Recognition of a bacterial ferredoxin by an antibody Fv

A small protein offers an antibody little to hold. On this bacterial ferredoxin, the site is made largely of loops and short helices, where glycine and alanine lie among branched hydrocarbon side chains and a few charges. The chemical problem is to cover the nonpolar surface without leaving nearby polar groups cut off from both water and a partner.

Target sequence: MKVKVIRDLCIGAASCVVIAPKVFQLDSEGKAIVLDQKGMSDQIILDAAKSCPTQAIIVEDDEGNQLYP

Starting Fv: VH: EVQLLESGGGLVQPGGSLRLSCAASGFTVSEYYMSWVRQAPGKGLEWVSSIVGRRGRIYYADSVKGRFTISRDNSKNTLYLQMNSLRAEDTAVYYCARVDKKSPKDAGAFDVWGQGTTVTVSS VL: QAVLTQPASLSASPGASASLTCTLRSGINVGIYSVYWYQQKPGSPPQYLLRYLSDSQKQQGSGVPSRFSGSKDASANAGILLISGLQSEDEADYYCMIYHGTDIVFGGGTKLTVL

Binder residues are marked HC for the heavy chain or LC for the light chain, and numbering is sequential along each chain. All structures and outcomes here are computed, with each edit judged from a predicted complex rather than by measurement. Each step edits the template, meaning the best design so far.

The first step is LC I32->L in CDR-L1. The isoleucine rests against target V18 and I19, and its backbone hydrogen bonds to target S15. The modelled interaction gets much weaker, and the variant cannot be placed reliably on the target. Since the two side chains are isomers, the position of the branch probably matters more than hydrophobicity.

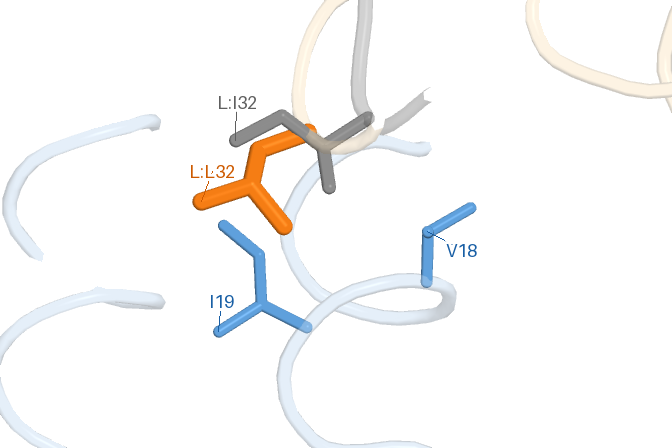
LC I32->L near target V18 and I19, with the old side chain in gray, the new one in orange and target residues in blue. Only one of the repeated predictions is pictured each time, with dashes for its possible hydrogen bonds; the discussion ignores those that don't recur across predictions.

In CDR-L3, LC T102->I replaces a threonine that lies against target Q55. The variant scores far below the template. Its binding geometry is uncertain, but a larger, wholly nonpolar group may be a poor neighbour for the glutamine amide.

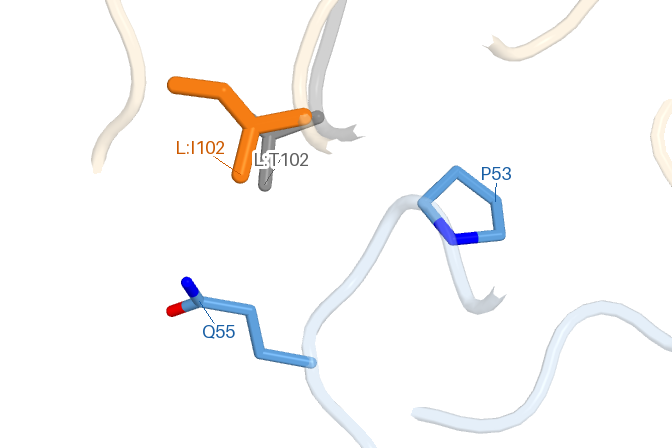
LC T102->I beside target P53 and Q55.

LC Y36->I removes a CDR-L1 ring that only grazes target A13. This edit is predicted to be very harmful, and no dependable complex emerges. So slight a contact does not explain the loss; the tyrosine may instead support the surrounding binder loops.

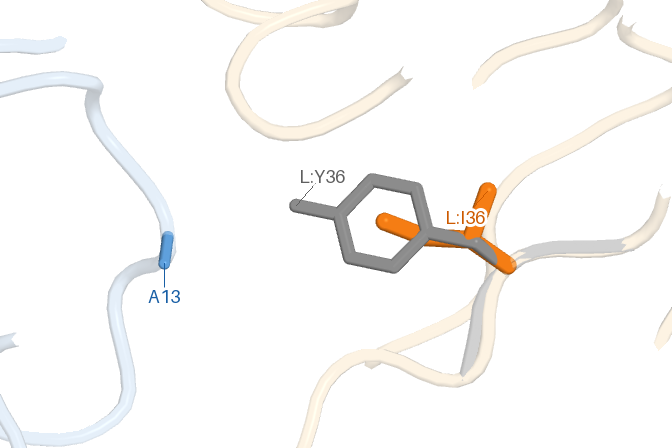
LC Y36->I near target A13, with the variant laid onto the template's pose.

The next step, LC G101->I, adds a side chain where CDR-L3 brushes target K50, C52 and P53. It ranks far lower, with no clear binding orientation. Isoleucine may need more room than exists here, or disfavor a backbone conformation open to glycine.

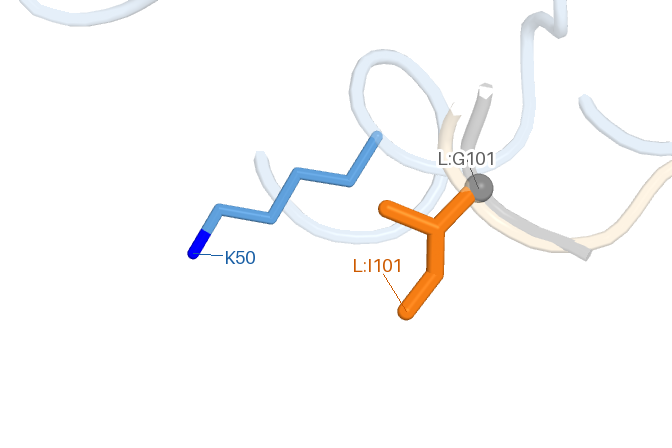
LC G101->I near target K50, with the variant laid onto the template's pose.

LC Y99->W enlarges the CDR-L3 ring that sits against target I11 and P53. The modelled interaction becomes far weaker. The new contacts cannot be trusted, though a plausible cause is that the broad indole fits poorly where a single ring meets both nonpolar residues.

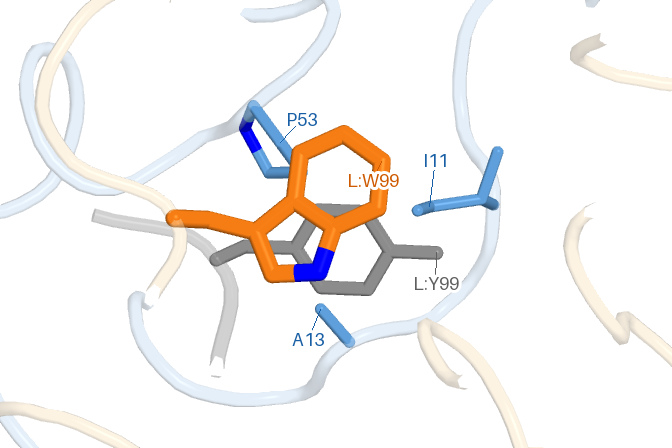
LC Y99->W among target I11, A13 and P53.

LC I32->R puts a charged side chain in place of the isoleucine covering target V18 and I19. The edit is predicted to be harmless but offers no gain, so the template keeps isoleucine. Arginine retains the backbone bond to target S15 and the packing on I19, while the V18 contact goes, as does the packing of HC Y59 on target Q55. Its flexible hydrocarbon stem may adapt to this surface in a way that the forked end of leucine cannot.

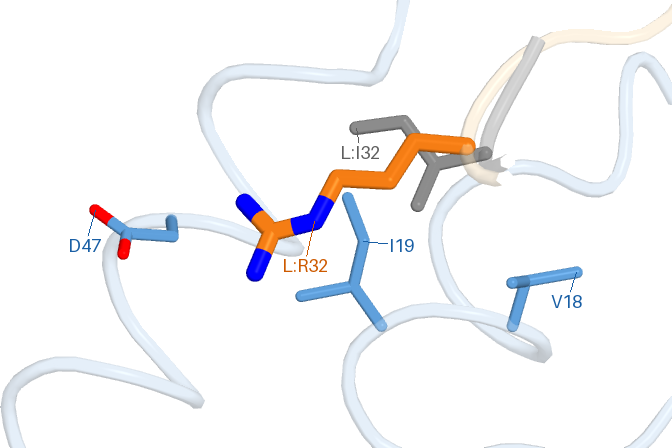
LC I32->R with target V18, I19 and D47.

LC T102->P again changes the threonine next to target Q55. The variant ranks far below the template and has no convincing docked arrangement. Proline may distort the loop, although the similar result with isoleucine suggests that the threonine hydroxyl could matter in itself.

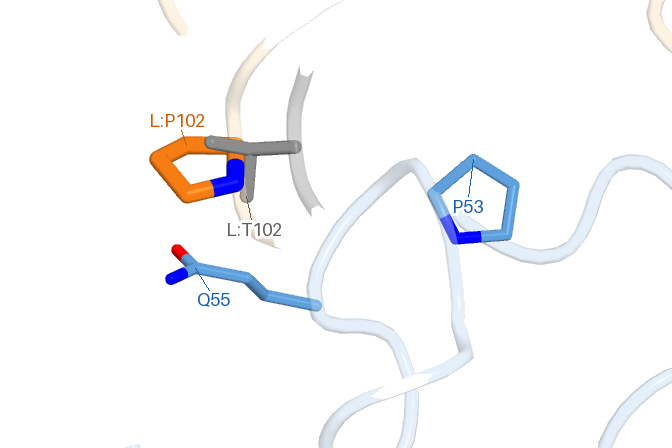
LC T102->P beside target P53 and Q55.

In CDR-H3, HC P104->Y replaces a proline that leans on target E29. The predicted effect is strongly harmful, and the placement of the Fv becomes uncertain. Either the loss of proline's backbone restraint or the bulk of the phenol could be responsible.

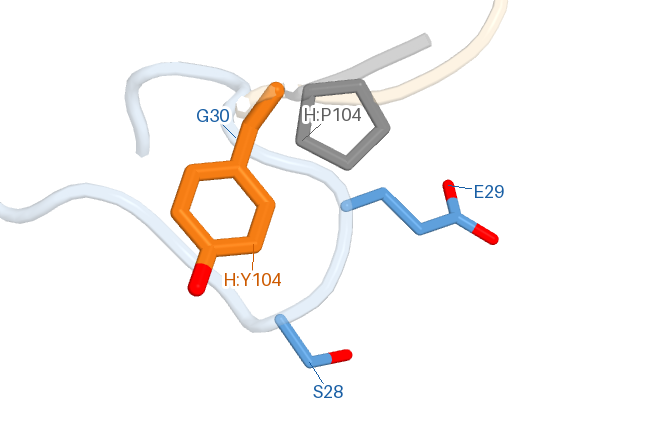
HC P104->Y near target S28, E29 and G30, with the variant laid onto the template's pose.

LC L53->F alters a CDR-L2 leucine nestled against target A14 and V18. It scores far below the template, without a reliable model of the complex. Both side chains are hydrophobic, so the size and flatness of the ring are the likelier trouble.

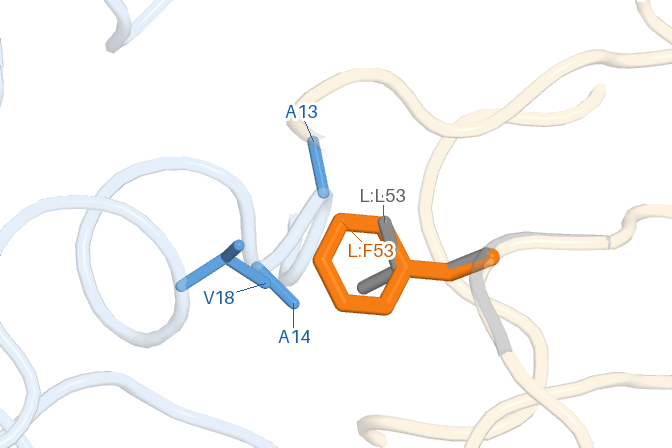
LC L53->F near target A13, A14 and V18, with the variant laid onto the template's pose.

One position along, LC S54->T adds a methyl group to a serine that has no consistent contact with the target. The modelled interaction gets stronger, and this variant becomes the template. Threonine just reaches target V18. That touch may bury a little more nonpolar surface, and the branched side chain may also steady CDR-L2.

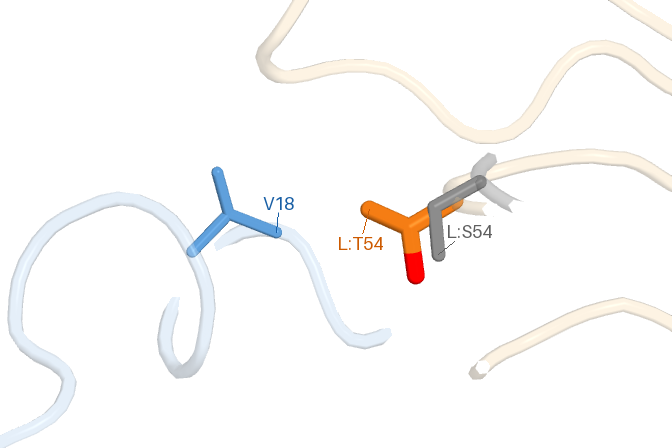
LC S54->T next to target V18.

In the same loop, LC Q57->I replaces a glutamine in marginal contact with target A14 and L26. The variant scores far above the template and is carried forward, with LC T54 in place. Isoleucine packs against target L26. The likely benefit is that hydrocarbon now meets hydrocarbon, shielding the leucine from water without the cost of burying an amide.

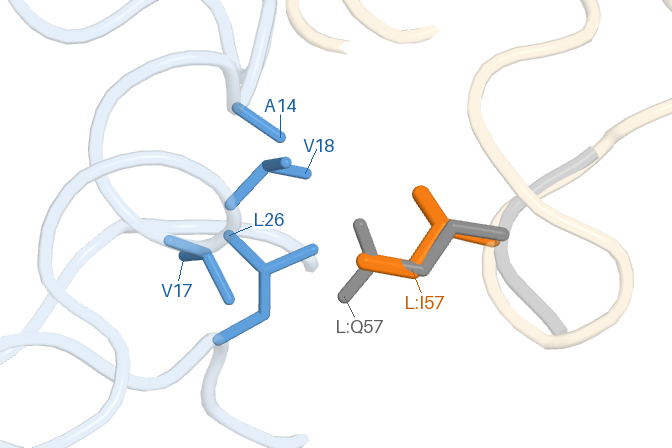
LC Q57->I among target A14, V17, V18 and L26.

LC R51->H edits a framework arginine that hydrogen bonds to the backbone of target G12. The result ranks much lower. Histidine makes no lasting contact with the target, probably because it is too short to deliver a donor to that carbonyl.

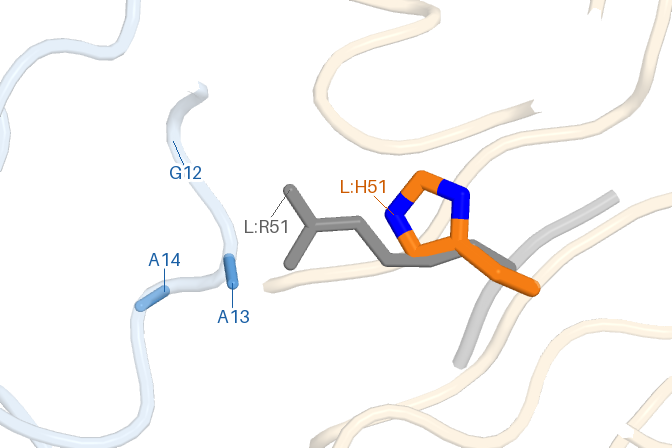
LC R51->H facing target G12, A13 and A14.

HC S103->V changes a CDR-H3 serine at the fringe of target E29. The edit is predicted to be very harmful. Valine has no steady target contact, but losing so faint a touch hardly accounts for the outcome. A small polar residue may better suit the loop's shape or its exposure to water.

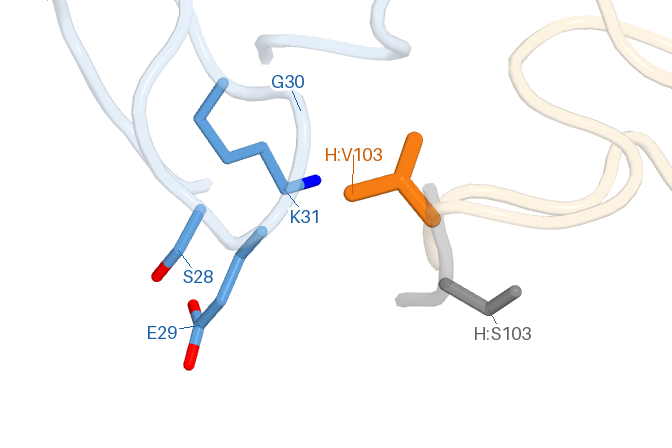
HC S103->V near target S28, E29, G30 and K31.

LC L53->F now returns on the template carrying LC T54 and I57, replacing the same leucine against target A14 and V18. Once more the modelled interaction is much weaker and the complex poorly defined. The repeat suggests a local steric limit that the neighbouring edits do not relieve.

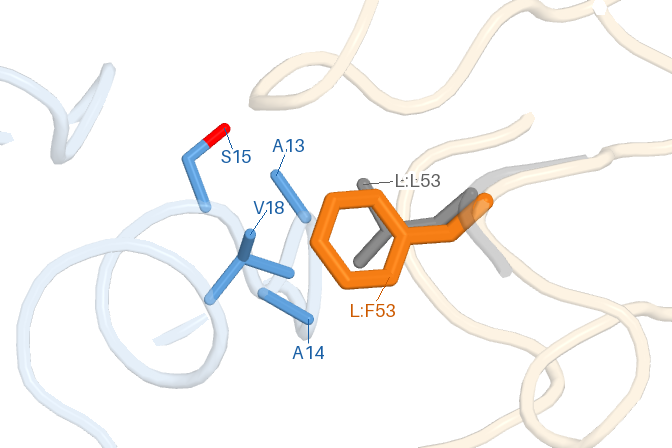
LC L53->F near target A13, A14, S15 and V18, with the variant laid onto the template's pose.

In CDR-H2, HC V52->I lengthens a valine that contacts target L9 and T54. It scores about level with the template, which keeps valine. Isoleucine meets the same partners, and elsewhere LC R51 gains a hydrogen bond to the backbone of target A13. There seems to be room for an extra carbon, but little reward for it.

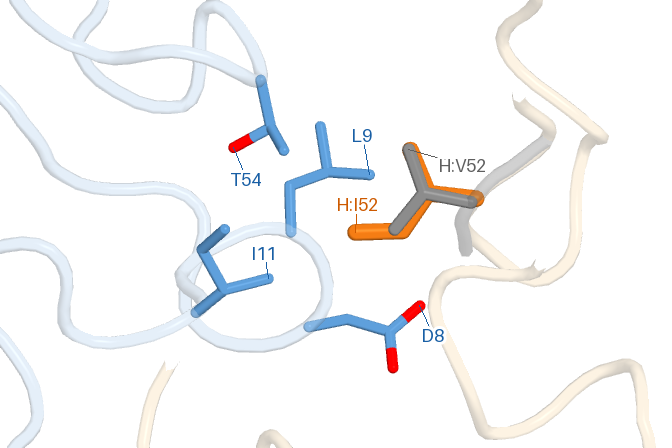
HC V52->I among target D8, L9, I11 and T54.

HC D100->N neutralizes a CDR-H3 aspartate that only skims target I11. The edit is predicted to be helpful and joins the template. Asparagine touches I11 just as lightly, while HC R57 recovers a contact with target L9 that the starting design also has. Direct contacts say little about the cause. Removing a negative charge may ease the approach to a site containing target D8 and E29, or lower the cost of shedding water.

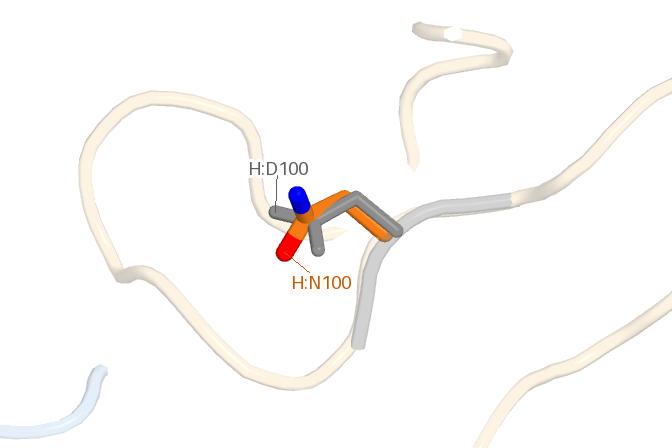
HC D100->N, with no target residue close enough to be drawn.

LC I57->F puts an aromatic ring where isoleucine meets target L26. The variant ranks far lower. Phenylalanine still lies against L26, but the template's packing of HC V99 on target I11 is lost. The ring may shift the target enough to loosen its fit with the other chain.

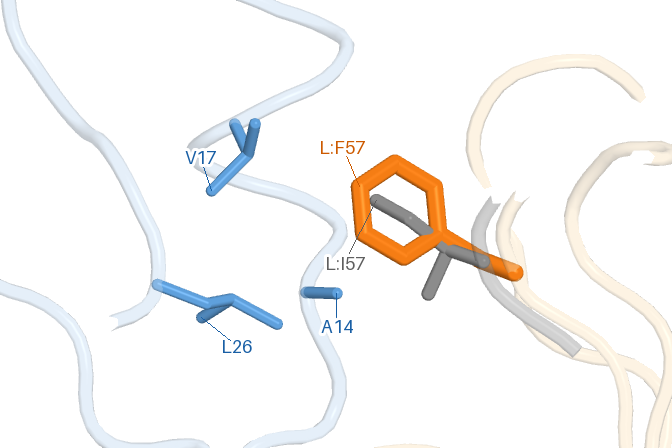
LC I57->F with target A14, V17 and L26.

LC I57->W replaces that same partner of target L26 with a still larger side chain. The modelled interaction gets much weaker. Tryptophan gives up the L26 packing and merely brushes target A14, and HC V99 again loses its contact with target I11. As with phenylalanine, bulk appears to outweigh any hydrophobic benefit.

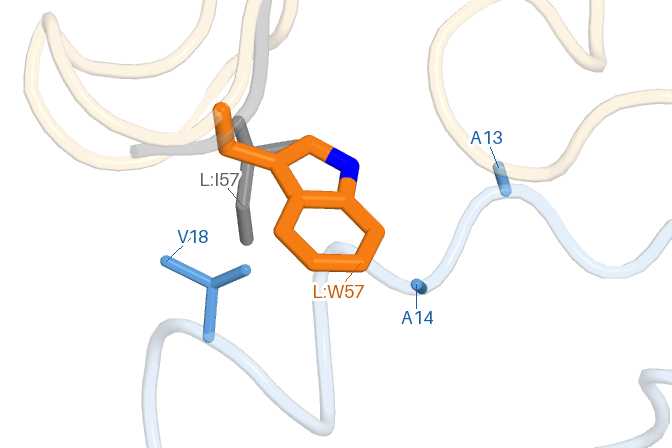
LC I57->W near target A13, A14 and V18, with the template laid onto the variant's pose.

The best design of the series carries LC S54->T, LC Q57->I and HC D100->N. It ranks far above the start, and its interface is predicted with confidence.

Final Fv: VH: EVQLLESGGGLVQPGGSLRLSCAASGFTVSEYYMSWVRQAPGKGLEWVSSIVGRRGRIYYADSVKGRFTISRDNSKNTLYLQMNSLRAEDTAVYYCARVNKKSPKDAGAFDVWGQGTTVTVSS VL: QAVLTQPASLSASPGASASLTCTLRSGINVGIYSVYWYQQKPGSPPQYLLRYLTDSIKQQGSGVPSRFSGSKDASANAGILLISGLQSEDEADYYCMIYHGTDIVFGGGTKLTVL

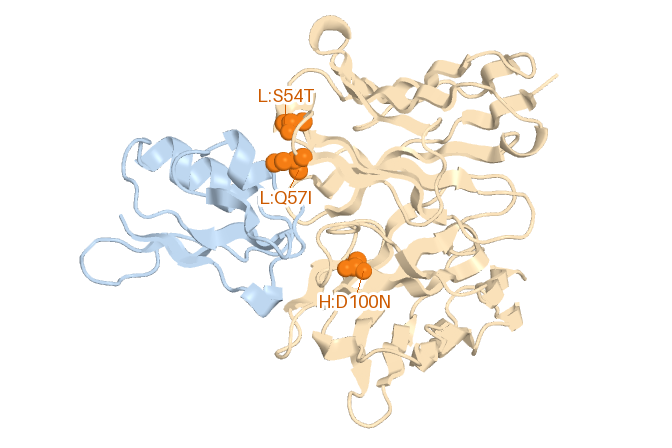
The whole final complex, with the target in pale blue, the binder in pale orange and the side chains that differ from the start as orange spheres.

Against this ferredoxin, the predictions favor aliphatic side chains over the nonpolar patch formed by target A14, V18, I19 and L26. LC I32, L53 and I57 cover it, with LC T54 at the edge. They also favor hydrogen bonds to the target's backbone, notably from the long side chain of LC R51 to G12. In the model, LC S34 and HC R57, Y59, K101 and G108 supply further backbone bonds, and HC K101 pairs with target D8, although no step tests these positions. Around target L9, I11, P53 and T54, the packing comes mainly from HC Y33, V52 and V99 together with LC Y99.

Within the loops, the predictions favor neutral asparagine over aspartate at HC 100, and keeping LC Y36, G101 and T102 and HC S103 and P104, however modest their contacts look. Arginine at LC 32 and isoleucine at HC 52 are tolerated without gain. The changes to avoid are aromatic rings at LC 53, LC 57 and HC 104, tryptophan at LC 99, leucine at LC 32, histidine at LC 51, and branched hydrocarbons in place of LC G101, LC T102 or HC S103. Added hydrophobicity is predicted to help where it faces a nonpolar partner and matches the space available.